# A nanobody against a DUF4440 domain-containing protein

A phenylalanine stood at the heart of the site on the target, a DUF4440 domain-containing protein from Actinomycetes. It shared a helix with glycines, which offer backbone surface in place of side chains, and with a neighbouring arginine and glutamate.

Target sequence: MTHPGAESARTLPTRARDVPAAFAERFNSGDARAVRELYEEGAVFVPESGAAVRGADAVARENAGFLGLGLPIAVRPRQVHVAGDVALLTVDWEIEGKASGTATDVVRRGEDGYWRYVIDSPFGGV

Starting nanobody (VHH): QVQLVESGGGLVQAGGSLRLSCAASGFSLGGNASAWFRRAPGKEREFVAAIIGASGFTFYTDSVKGRFTISRDHAKNTVSLQMNSLRPEDTAVYYCATLDTDTGTWYWGQGTRVTVSA

The two are predicted to dock like this:
């Protein structure tokens, strides 16, 4: 049984395959700062159209807009391809029947052993 | 003081089109989130469309995909909803809403009525 205070601390994922679930959990908590922690400082967000957004702070502002709607996200990793400290993820996602897509993401294991997004491309999948 | 004023509602035959506009004053729509919601008679308010962040990411409820388009005009500080191929079930009061992503505050308009006749 869980209670409101049980999830006050989070660790970053230690496997590439766990990054999508970590994102969804943090996103659904409504904690934009916790979501930001999953991005490298130089991470890039690639929108469906328009210019890419660079930097963890800029990506956090994009995520804050999504979080502000208060609609839960579900993620389903389709493919995970790990090459050393770098991985390519293909992830199906859905925001409560309002939006959906297939992301193609790049994640990387840092010197601290934790995996973070390098490129977040929510409509880059096939 | 922040105000959102919707316009462009009215009576239209099924299959027709309307363009709703929402003018913001006292607040920059800029890189914030803007959305349209609607309330049909006897129903709760439901999400229609959103345009988010500096990227301008858009998404729509399933029943309006391909028929409705949300857009922003930064120079006029407006968000718009182009509604094509209108159906009687699109009849509702349409509300503009915007979120200040820095403060978490939502601002709402008073609504504009859209009636689609068979």
């Amino acid at each position: 049984m869980t209670h409101p205070g049980a999830e006050s601390a989070r660790t970053l994922p230690t496997r590439a395959r766990d990054v999508p679930a970590a994102f969804a959990e943090r996103f659904n908590s409504g904690d934009a700062r916790a979501v930001r922690e999953l991005y490298e400082e130089g991470a890039v967000f690639v929108p469906e159209s328009g210019a890419a957004v660079r930097g963890a702070d800029a990506v956090a502002r994009e995520n804050a807009g999504f979080l502000g709607l208060g609609l839960p996200i579900a993620v389903r990793p389709r493919q995970v391809h790990v090459a050393g400290d770098v991985a390519l993820l293909t992830v199906d996602w859905e925001i409560e029947g309002k939006a959906s897509g297939t992301a193609t993401d790049v994640v990387r294991r840092g010197e601290d052993g934790y995996w973070r997004y390098v490129i977040d491309s929510p409509f880059g999948g096939v | 003081q922040v105000q959102l004023v919707e316009s462009g509602g009215g009576l239209v035959q099924a299959g027709g089109s309307l363009r709703l506009s929402c003018a913001a004053s006292g607040f920059s729509l800029g890189g914030n989130a803007s959305a349209w919601f609607r309330r049909a008679p006897g129903k709760e308010r439901e999400f229609v469309a959103a345009i988010i962040g500096a990227s301008g990411f858009t998404f729509y409820t399933d029943s309006v995909k391909g028929r409705f388009t949300i857009s922003r005009d930064h120079a006029k500080n407006t968000v718009s909803l182009q509604m094509n191929s209108l159906r009687p079930e699109d009849t509702a009061v349409y509300y503009c809403a915007t979120l200040d992503t820095d403060t978490g505050t939502w601002y709402w308009g008073q609504g504009t009525r859209v009636t689609v006749s068979a």

All structures and binding effects described here were predicted by computer, and none was measured. Numbering is sequential along each chain and follows no antibody scheme. Every substitution was made in the binder, and each design was compared with its parent, the best design up to that point.

At the start, the binder's CDR2 loop lay across target Glu62, Gly65 and Phe66 and extended to the adjoining loops and strand. CDR3 met the helix at target Ala64, Gly68 and Leu69, while framework Phe47 rested against target Lys98.

## CDR1 and CDR2 along the target helix

Ile52Tyr + Gly53Lys, both in CDR2, was predicted to bind far more weakly than the parent. Binder Ile52 had rested on target Gly65 and Phe66, with Gly53 just grazing target Glu62. The variant could not be placed reliably on the target, so its contacts are unknown. Larger side chains this near the helix may have caused crowding.

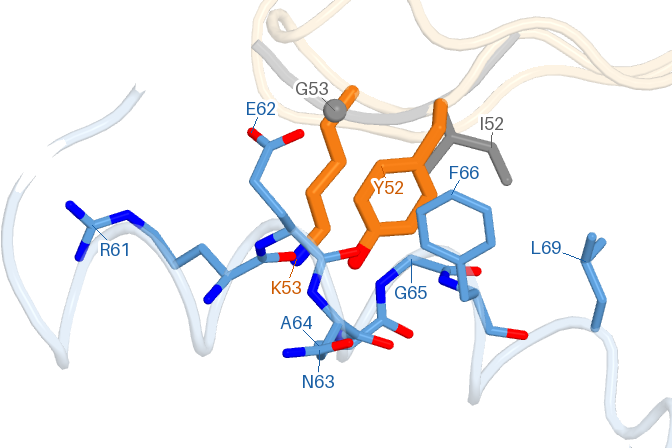
Ile52Tyr + Gly53Lys laid onto the parent's pose, with old side chains gray, new ones orange and target residues, including Glu62, Gly65 and Phe66, blue. Here and below, any dashes link polar atoms that lie close in one sampled model; some don't hold up in repeat predictions, and the text doesn't count them.

Ser55Gly + Phe57Arg also gave much weaker predicted binding. Binder Ser55 had touched target Pro47 and hydrogen-bonded to Glu62 through both backbone and side chain, while binder Phe57 lay against target Phe66 and Phe123. No dependable complex emerged. Glycine lacks the hydroxyl and arginine brings charge to an aromatic patch, so either could have been responsible.

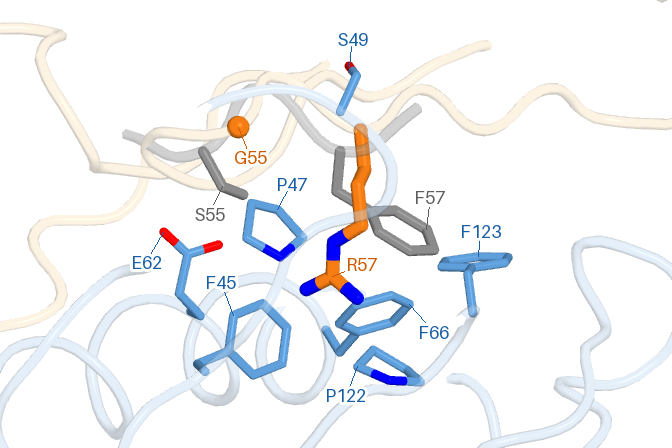
Ser55Gly + Phe57Arg with target Pro47, Glu62, Phe66 and Phe123.

With Ile52Pro + Gly53Ala, the nanobody was expected to bind far more weakly. Its position on the target was uncertain. Proline restricts the backbone and alanine disfavors some turns open to glycine, so the pair may have reshaped CDR2, besides removing the isoleucine that covered target Gly65 and Phe66.

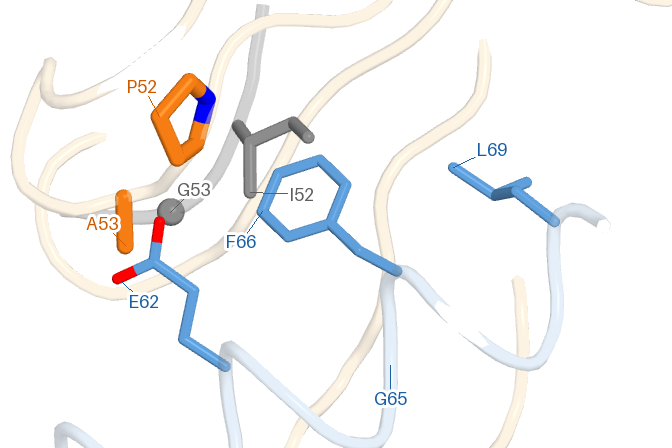
Ile52Pro + Gly53Ala beside target Glu62, Gly65, Phe66 and Leu69.

Ala50Val + Ser55Pro weakened predicted binding sharply. Binder Ala50 had only brushed target Leu69, and no trustworthy model showed where valine would go. Proline has neither a backbone NH nor a hydroxyl, so losing the serine's hydrogen bonds to target Glu62 is a plausible cause, although it was not isolated.

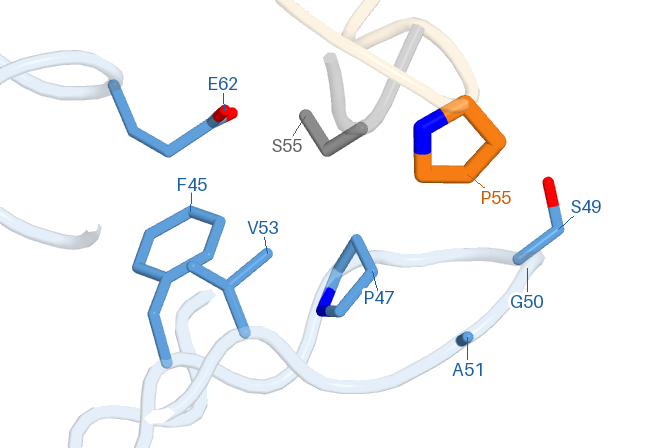
Ser55Pro laid onto the parent's pose, near target Phe45, Pro47 and Glu62.

The design Ala33Val + Gly53His was predicted to bind much more weakly. In the parent, CDR1 Ala33 had made only glancing contact with target Gly65, as had binder Gly53 with target Glu62. Both substitutions added bulk near the helix, but without a credible bound structure their effects could not be separated.

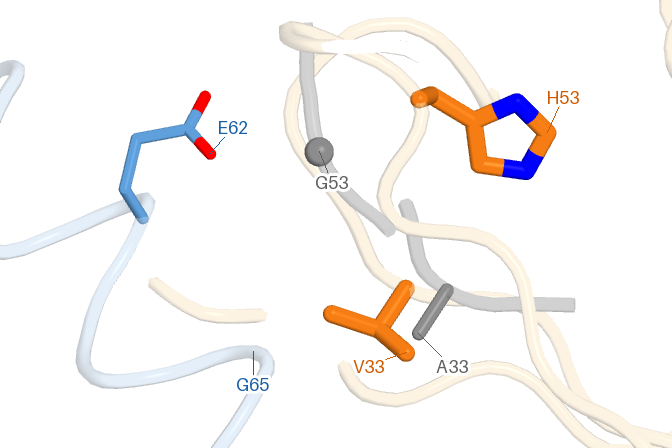
Ala33Val + Gly53His with target Glu62 and Gly65.

For Ala33His + Ala54Tyr, the prediction was again far weaker binding. Binder Ala54 had used its backbone to hydrogen-bond to target Glu62. The variant found no convincing placement, perhaps because rings in place of methyl groups held the loops too far from the helix for that bond to form.

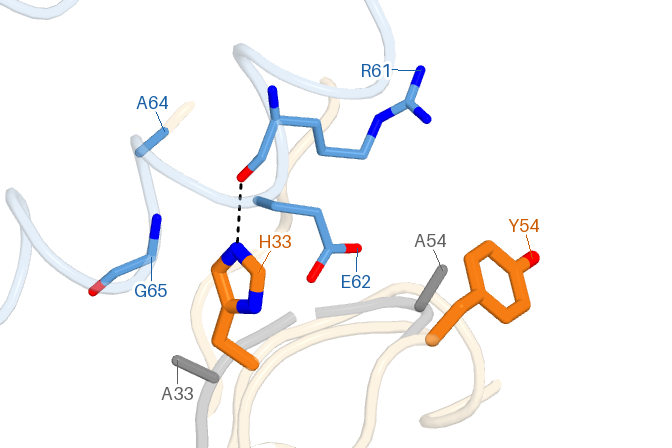
Ala33His + Ala54Tyr near target Arg61, Glu62, Ala64 and Gly65.

## The aromatic patch and the neighbouring strand

Phe57Lys + Phe59Ile was computed to bind far more weakly. Both binder rings had touched target Phe66, with Phe57 also reaching target Phe123 and Phe59 reaching target Leu69, Lys98 and Ala99. The new contacts could not be established. Lysine seems poorly suited to this nonpolar surface, where burying its charge would be costly.

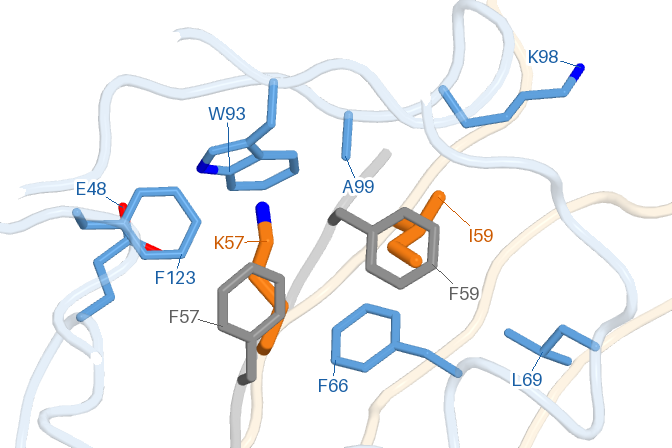
Phe57Lys + Phe59Ile among target Phe66, Leu69, Lys98, Ala99 and Phe123.

Ser55Arg + Phe59Val likewise led to much weaker predicted binding, with no reliable arrangement of the complex. Arginine may have been too long for the serine's place between target Pro47 and Glu62, and valine offered less surface to target Lys98 and Ala99. The starting nanobody remained the parent.

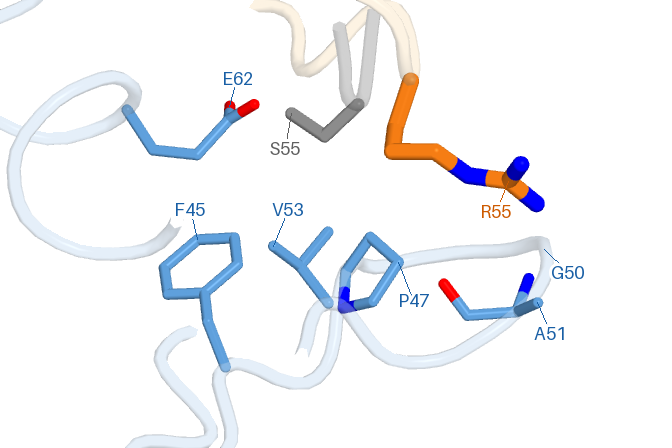
Ser55Arg near target Phe45, Pro47 and Glu62.

Phe59Ile + Thr101Asn was predicted to bind far more tightly and became the parent. Binder Ile59 kept the contacts with target Lys98 and Ala99 but gave up Phe66 and Leu69. In CDR3, Asn101 exchanged threonine's packing on target Ala64 for a hydrogen bond to the backbone of target Arg61. Elsewhere, binder Ala50 settled against target Leu69, and binder Leu99 against target Gly65. The smaller residue at 59 may have allowed closer seating while the amide added a polar anchor, but neither substitution was tested alone.

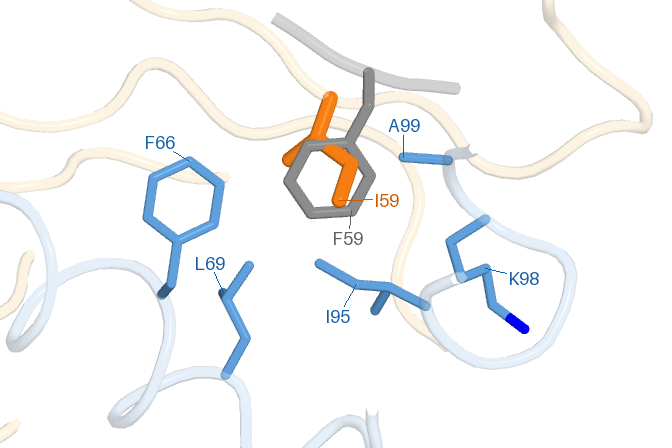
Phe59Ile with target Phe66, Leu69, Ile95, Lys98 and Ala99.

On this parent, Phe57Lys + Leu99Phe was expected to bind much more weakly. Binder Phe57 had nestled among target Phe45, Phe66 and Phe123, and binder Leu99 had covered target Gly65. As with the earlier lysine at 57, the binding geometry was unresolved. That recurrence suggests the ring mattered, although another substitution accompanied it each time.

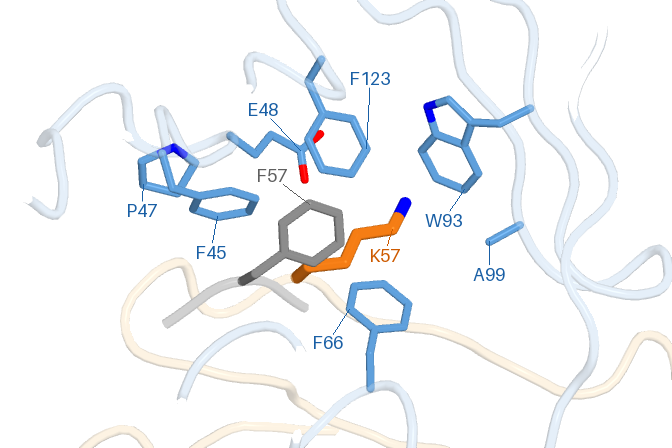
Phe57Lys beside target Phe45, Phe66, Trp93 and Phe123.

Ser55Arg + Phe57Tyr produced a large loss in predicted binding, and the complex could not be modelled with confidence. Tyrosine preserved the ring but brought a hydroxyl toward the target's phenylalanines. Because arginine again replaced the serine bonded to target Glu62, this design did not show whether tyrosine alone would be tolerated.

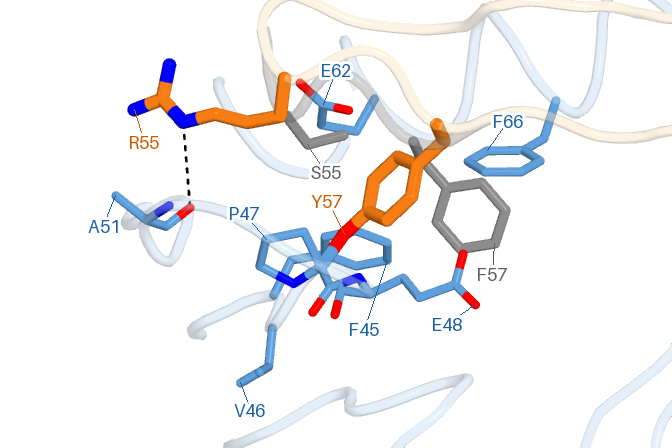
Ser55Arg + Phe57Tyr with target Phe45, Pro47, Glu62 and Phe66.

## The helix face and its charged end

Ala33Val + Leu99Met was predicted to bind more tightly, and both substitutions were carried forward. Binder Val33 packed against target Gly65, which alanine had scarcely reached, while binder position 99 shifted from target Gly65 to Gly68. Nonpolar side chains plausibly suit the flat surface these glycines leave. Binder Asp62 gained contact with target Gly97, and binder Asn101 packed against target Arg61, though binder Trp106 lost a hydrogen bond to the backbone of target Gly68. In hindsight, histidine was the likelier problem in Ala33Val + Gly53His.

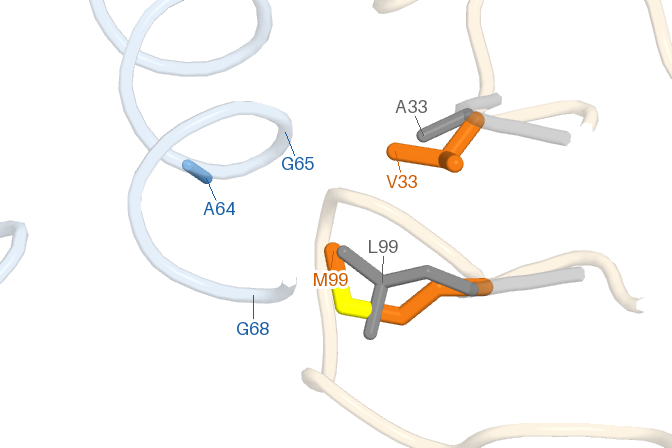
Ala33Val + Leu99Met with target Ala64, Gly65 and Gly68.

Adding Ala54Val + Gly104Met tightened predicted binding further and gave the next parent. Binder Val54 retained the backbone hydrogen bond to target Glu62 and now packed against that residue too. In CDR3, Met104 reached target Ala64 and Leu67, where glycine had made no lasting contact. Binder Phe57 gained target Ala99, and framework Lys65 hydrogen-bonded to the backbone of target Gly97. Binder Ser55 and Phe57 lost touch with target Phe45, as did binder Thr61 with target Lys98. Added coverage of the helix, from either substitution or both, may have outweighed those losses.

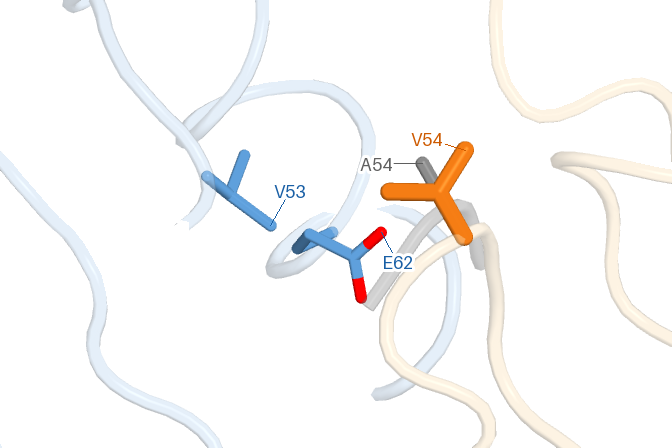
Ala54Val beside target Val53 and Glu62.

Asp102Trp + Met104Glu was computed to bind far more weakly. Binder Asp102 had packed against target Arg61 and formed a salt bridge with it, and binder Met104 had covered target Ala64 and Leu67. Neither replacement kept a stable contact. Binder Gly31 and Asn32 also lost their hydrogen bonds to target Arg61. Tryptophan cannot pair with a charge as aspartate does, and glutamate probably preferred water to the nonpolar patch.

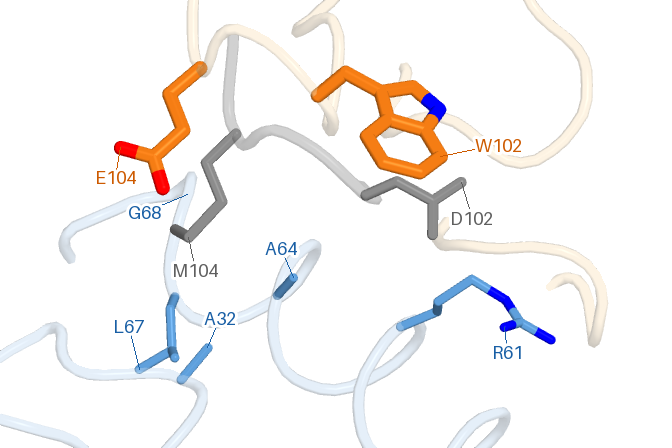
Asp102Trp + Met104Glu near target Arg61, Ala64 and Leu67.

## The polar contacts and their surroundings

With Ser55Phe + Asn101His, the nanobody was predicted to bind more weakly. Binder Phe55 spread over target Phe45, Pro47, Ala51, Val53 and Glu62 but lacked the serine's hydrogen bonds. Binder His101 kept the bond to the backbone of target Arg61 and added contact with Ala64 and Gly65. Meanwhile, binder Gly31 lost its bond to target Arg61, and binder Met104 left target Ala64. Broader packing apparently did not repay the lost polar interactions.

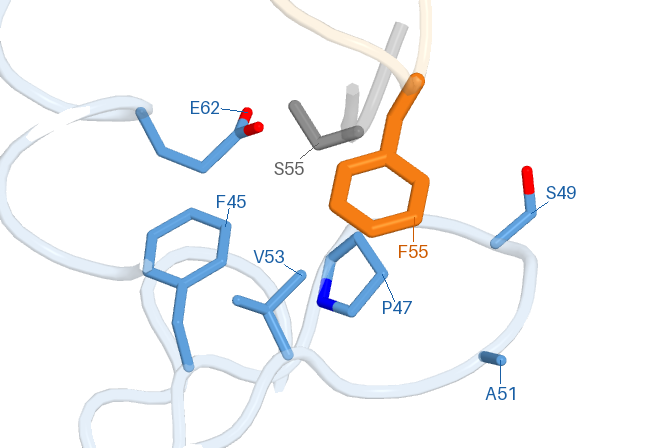
Ser55Phe among target Phe45, Pro47, Ala51, Val53 and Glu62.

Asn32Ser + Ile52Tyr made predicted binding much weaker. The shorter binder Ser32 no longer hydrogen-bonded to target Arg61. Binder Tyr52 touched target Glu62 and Phe66, whereas isoleucine had covered Gly65, Phe66 and Leu69. The backbone bonds from binder Gly31 to target Arg61 and from binder Ser55 to target Glu62 also disappeared. The ring may have displaced the neighbouring loops, which would fit the earlier tyrosine at this position too.

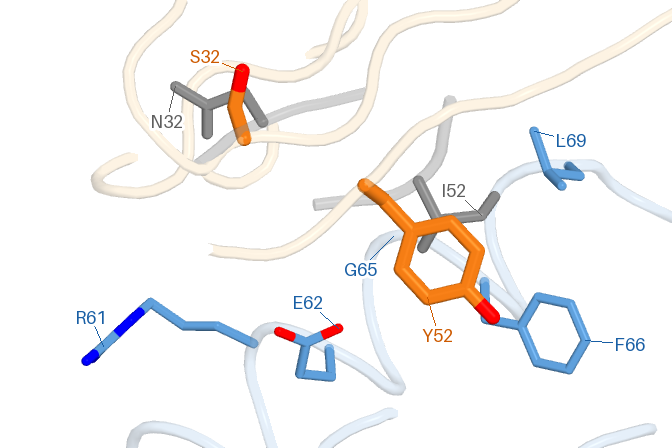
Asn32Ser + Ile52Tyr with target Arg61, Glu62, Gly65, Phe66 and Leu69.

Val54Ala + Ile59Phe, which restored two starting residues, was expected to bind more weakly. Binder Ala54 kept its backbone bond to target Glu62 but lost the packing. Binder Phe59 reached target Phe66, Leu69, Leu71 and Ile95 as well as Lys98 and Ala99, while binder Lys65 stopped packing against target Lys98. The contacts alone do not explain why these losses outweighed the ring's wider reach.

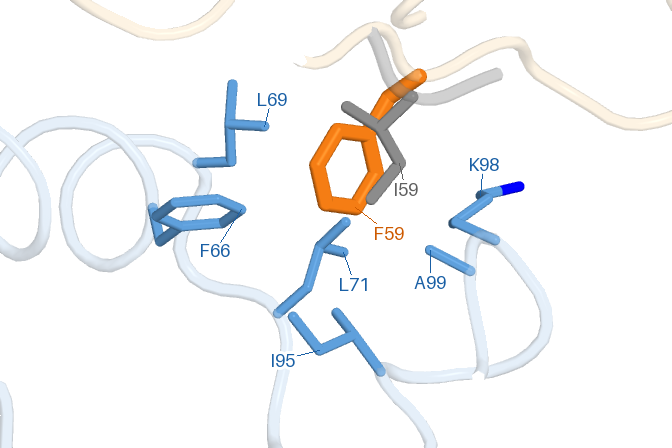
Ile59Phe beside target Phe66, Leu69, Leu71, Ile95, Lys98 and Ala99.

Asn32Asp + Ser55Asn was predicted to bind far more weakly. Binder Asp32 turned a hydrogen bond with target Arg61 into a salt bridge, but binder Gly31 lost its backbone bond to that arginine. Binder Asn55 lay on target Pro47 and Gly50 and bonded to the backbone of target Ala51 in place of Glu62, which also lost its packing with binder Val54. The new polar contacts seem to have been a poor exchange for the hold on the glutamate.

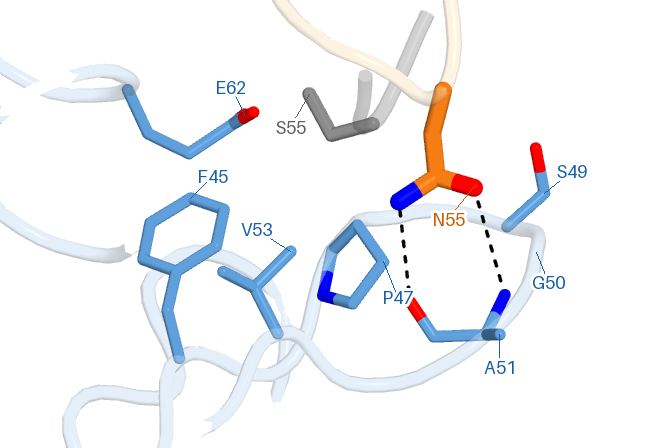
Ser55Asn near target Pro47, Gly50, Ala51 and Glu62.

## The whole interface

The best design carried Ala33Val + Ala54Val + Phe59Ile + Leu99Met + Thr101Asn + Gly104Met. It was predicted to bind far more tightly than the starting nanobody, and its interface was modelled with confidence.

Final sequence: QVQLVESGGGLVQAGGSLRLSCAASGFSLGGNVSAWFRRAPGKEREFVAAIIGVSGFTIYTDSVKGRFTISRDHAKNTVSLQMNSLRPEDTAVYYCATMDNDTMTWYWGQGTRVTVSA

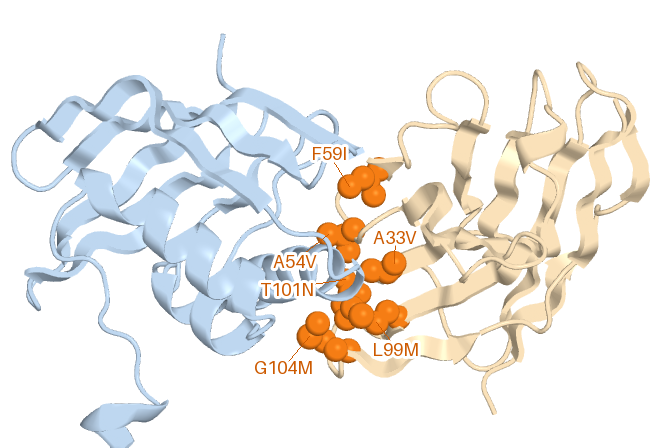
The final complex, with the target pale blue, the binder pale orange and side chains that differ from the start as orange spheres.

The predictions favor a binder that meets the charged end of the helix with well-placed polar groups. Target Glu62 was held by binder Ser55 and the backbone of Val54. Target Arg61 was held by the backbone of binder Gly31, the amides of Asn32 and Asn101, and the negative charge of Asp102.

Along the rest of the helix, they favor medium-sized nonpolar side chains: binder Val33 and Ile52 over target Gly65, binder Met99 beside Trp106 over target Gly68, and binder Met104 on target Ala64 and Leu67. They also favor phenylalanine at binder position 57, against target Phe66 and Phe123, and isoleucine at 59, against the target's strand.

Because substitutions came in pairs, these individual preferences remain inferences. The predictions argue against replacing binder Ser55, enlarging Gly53, putting tyrosine or proline at 52, introducing charge at 57 or 104, or removing the acid at 102. Designs that gained contacts while giving up hydrogen bonds to target Arg61 and Glu62 were consistently predicted to bind more weakly.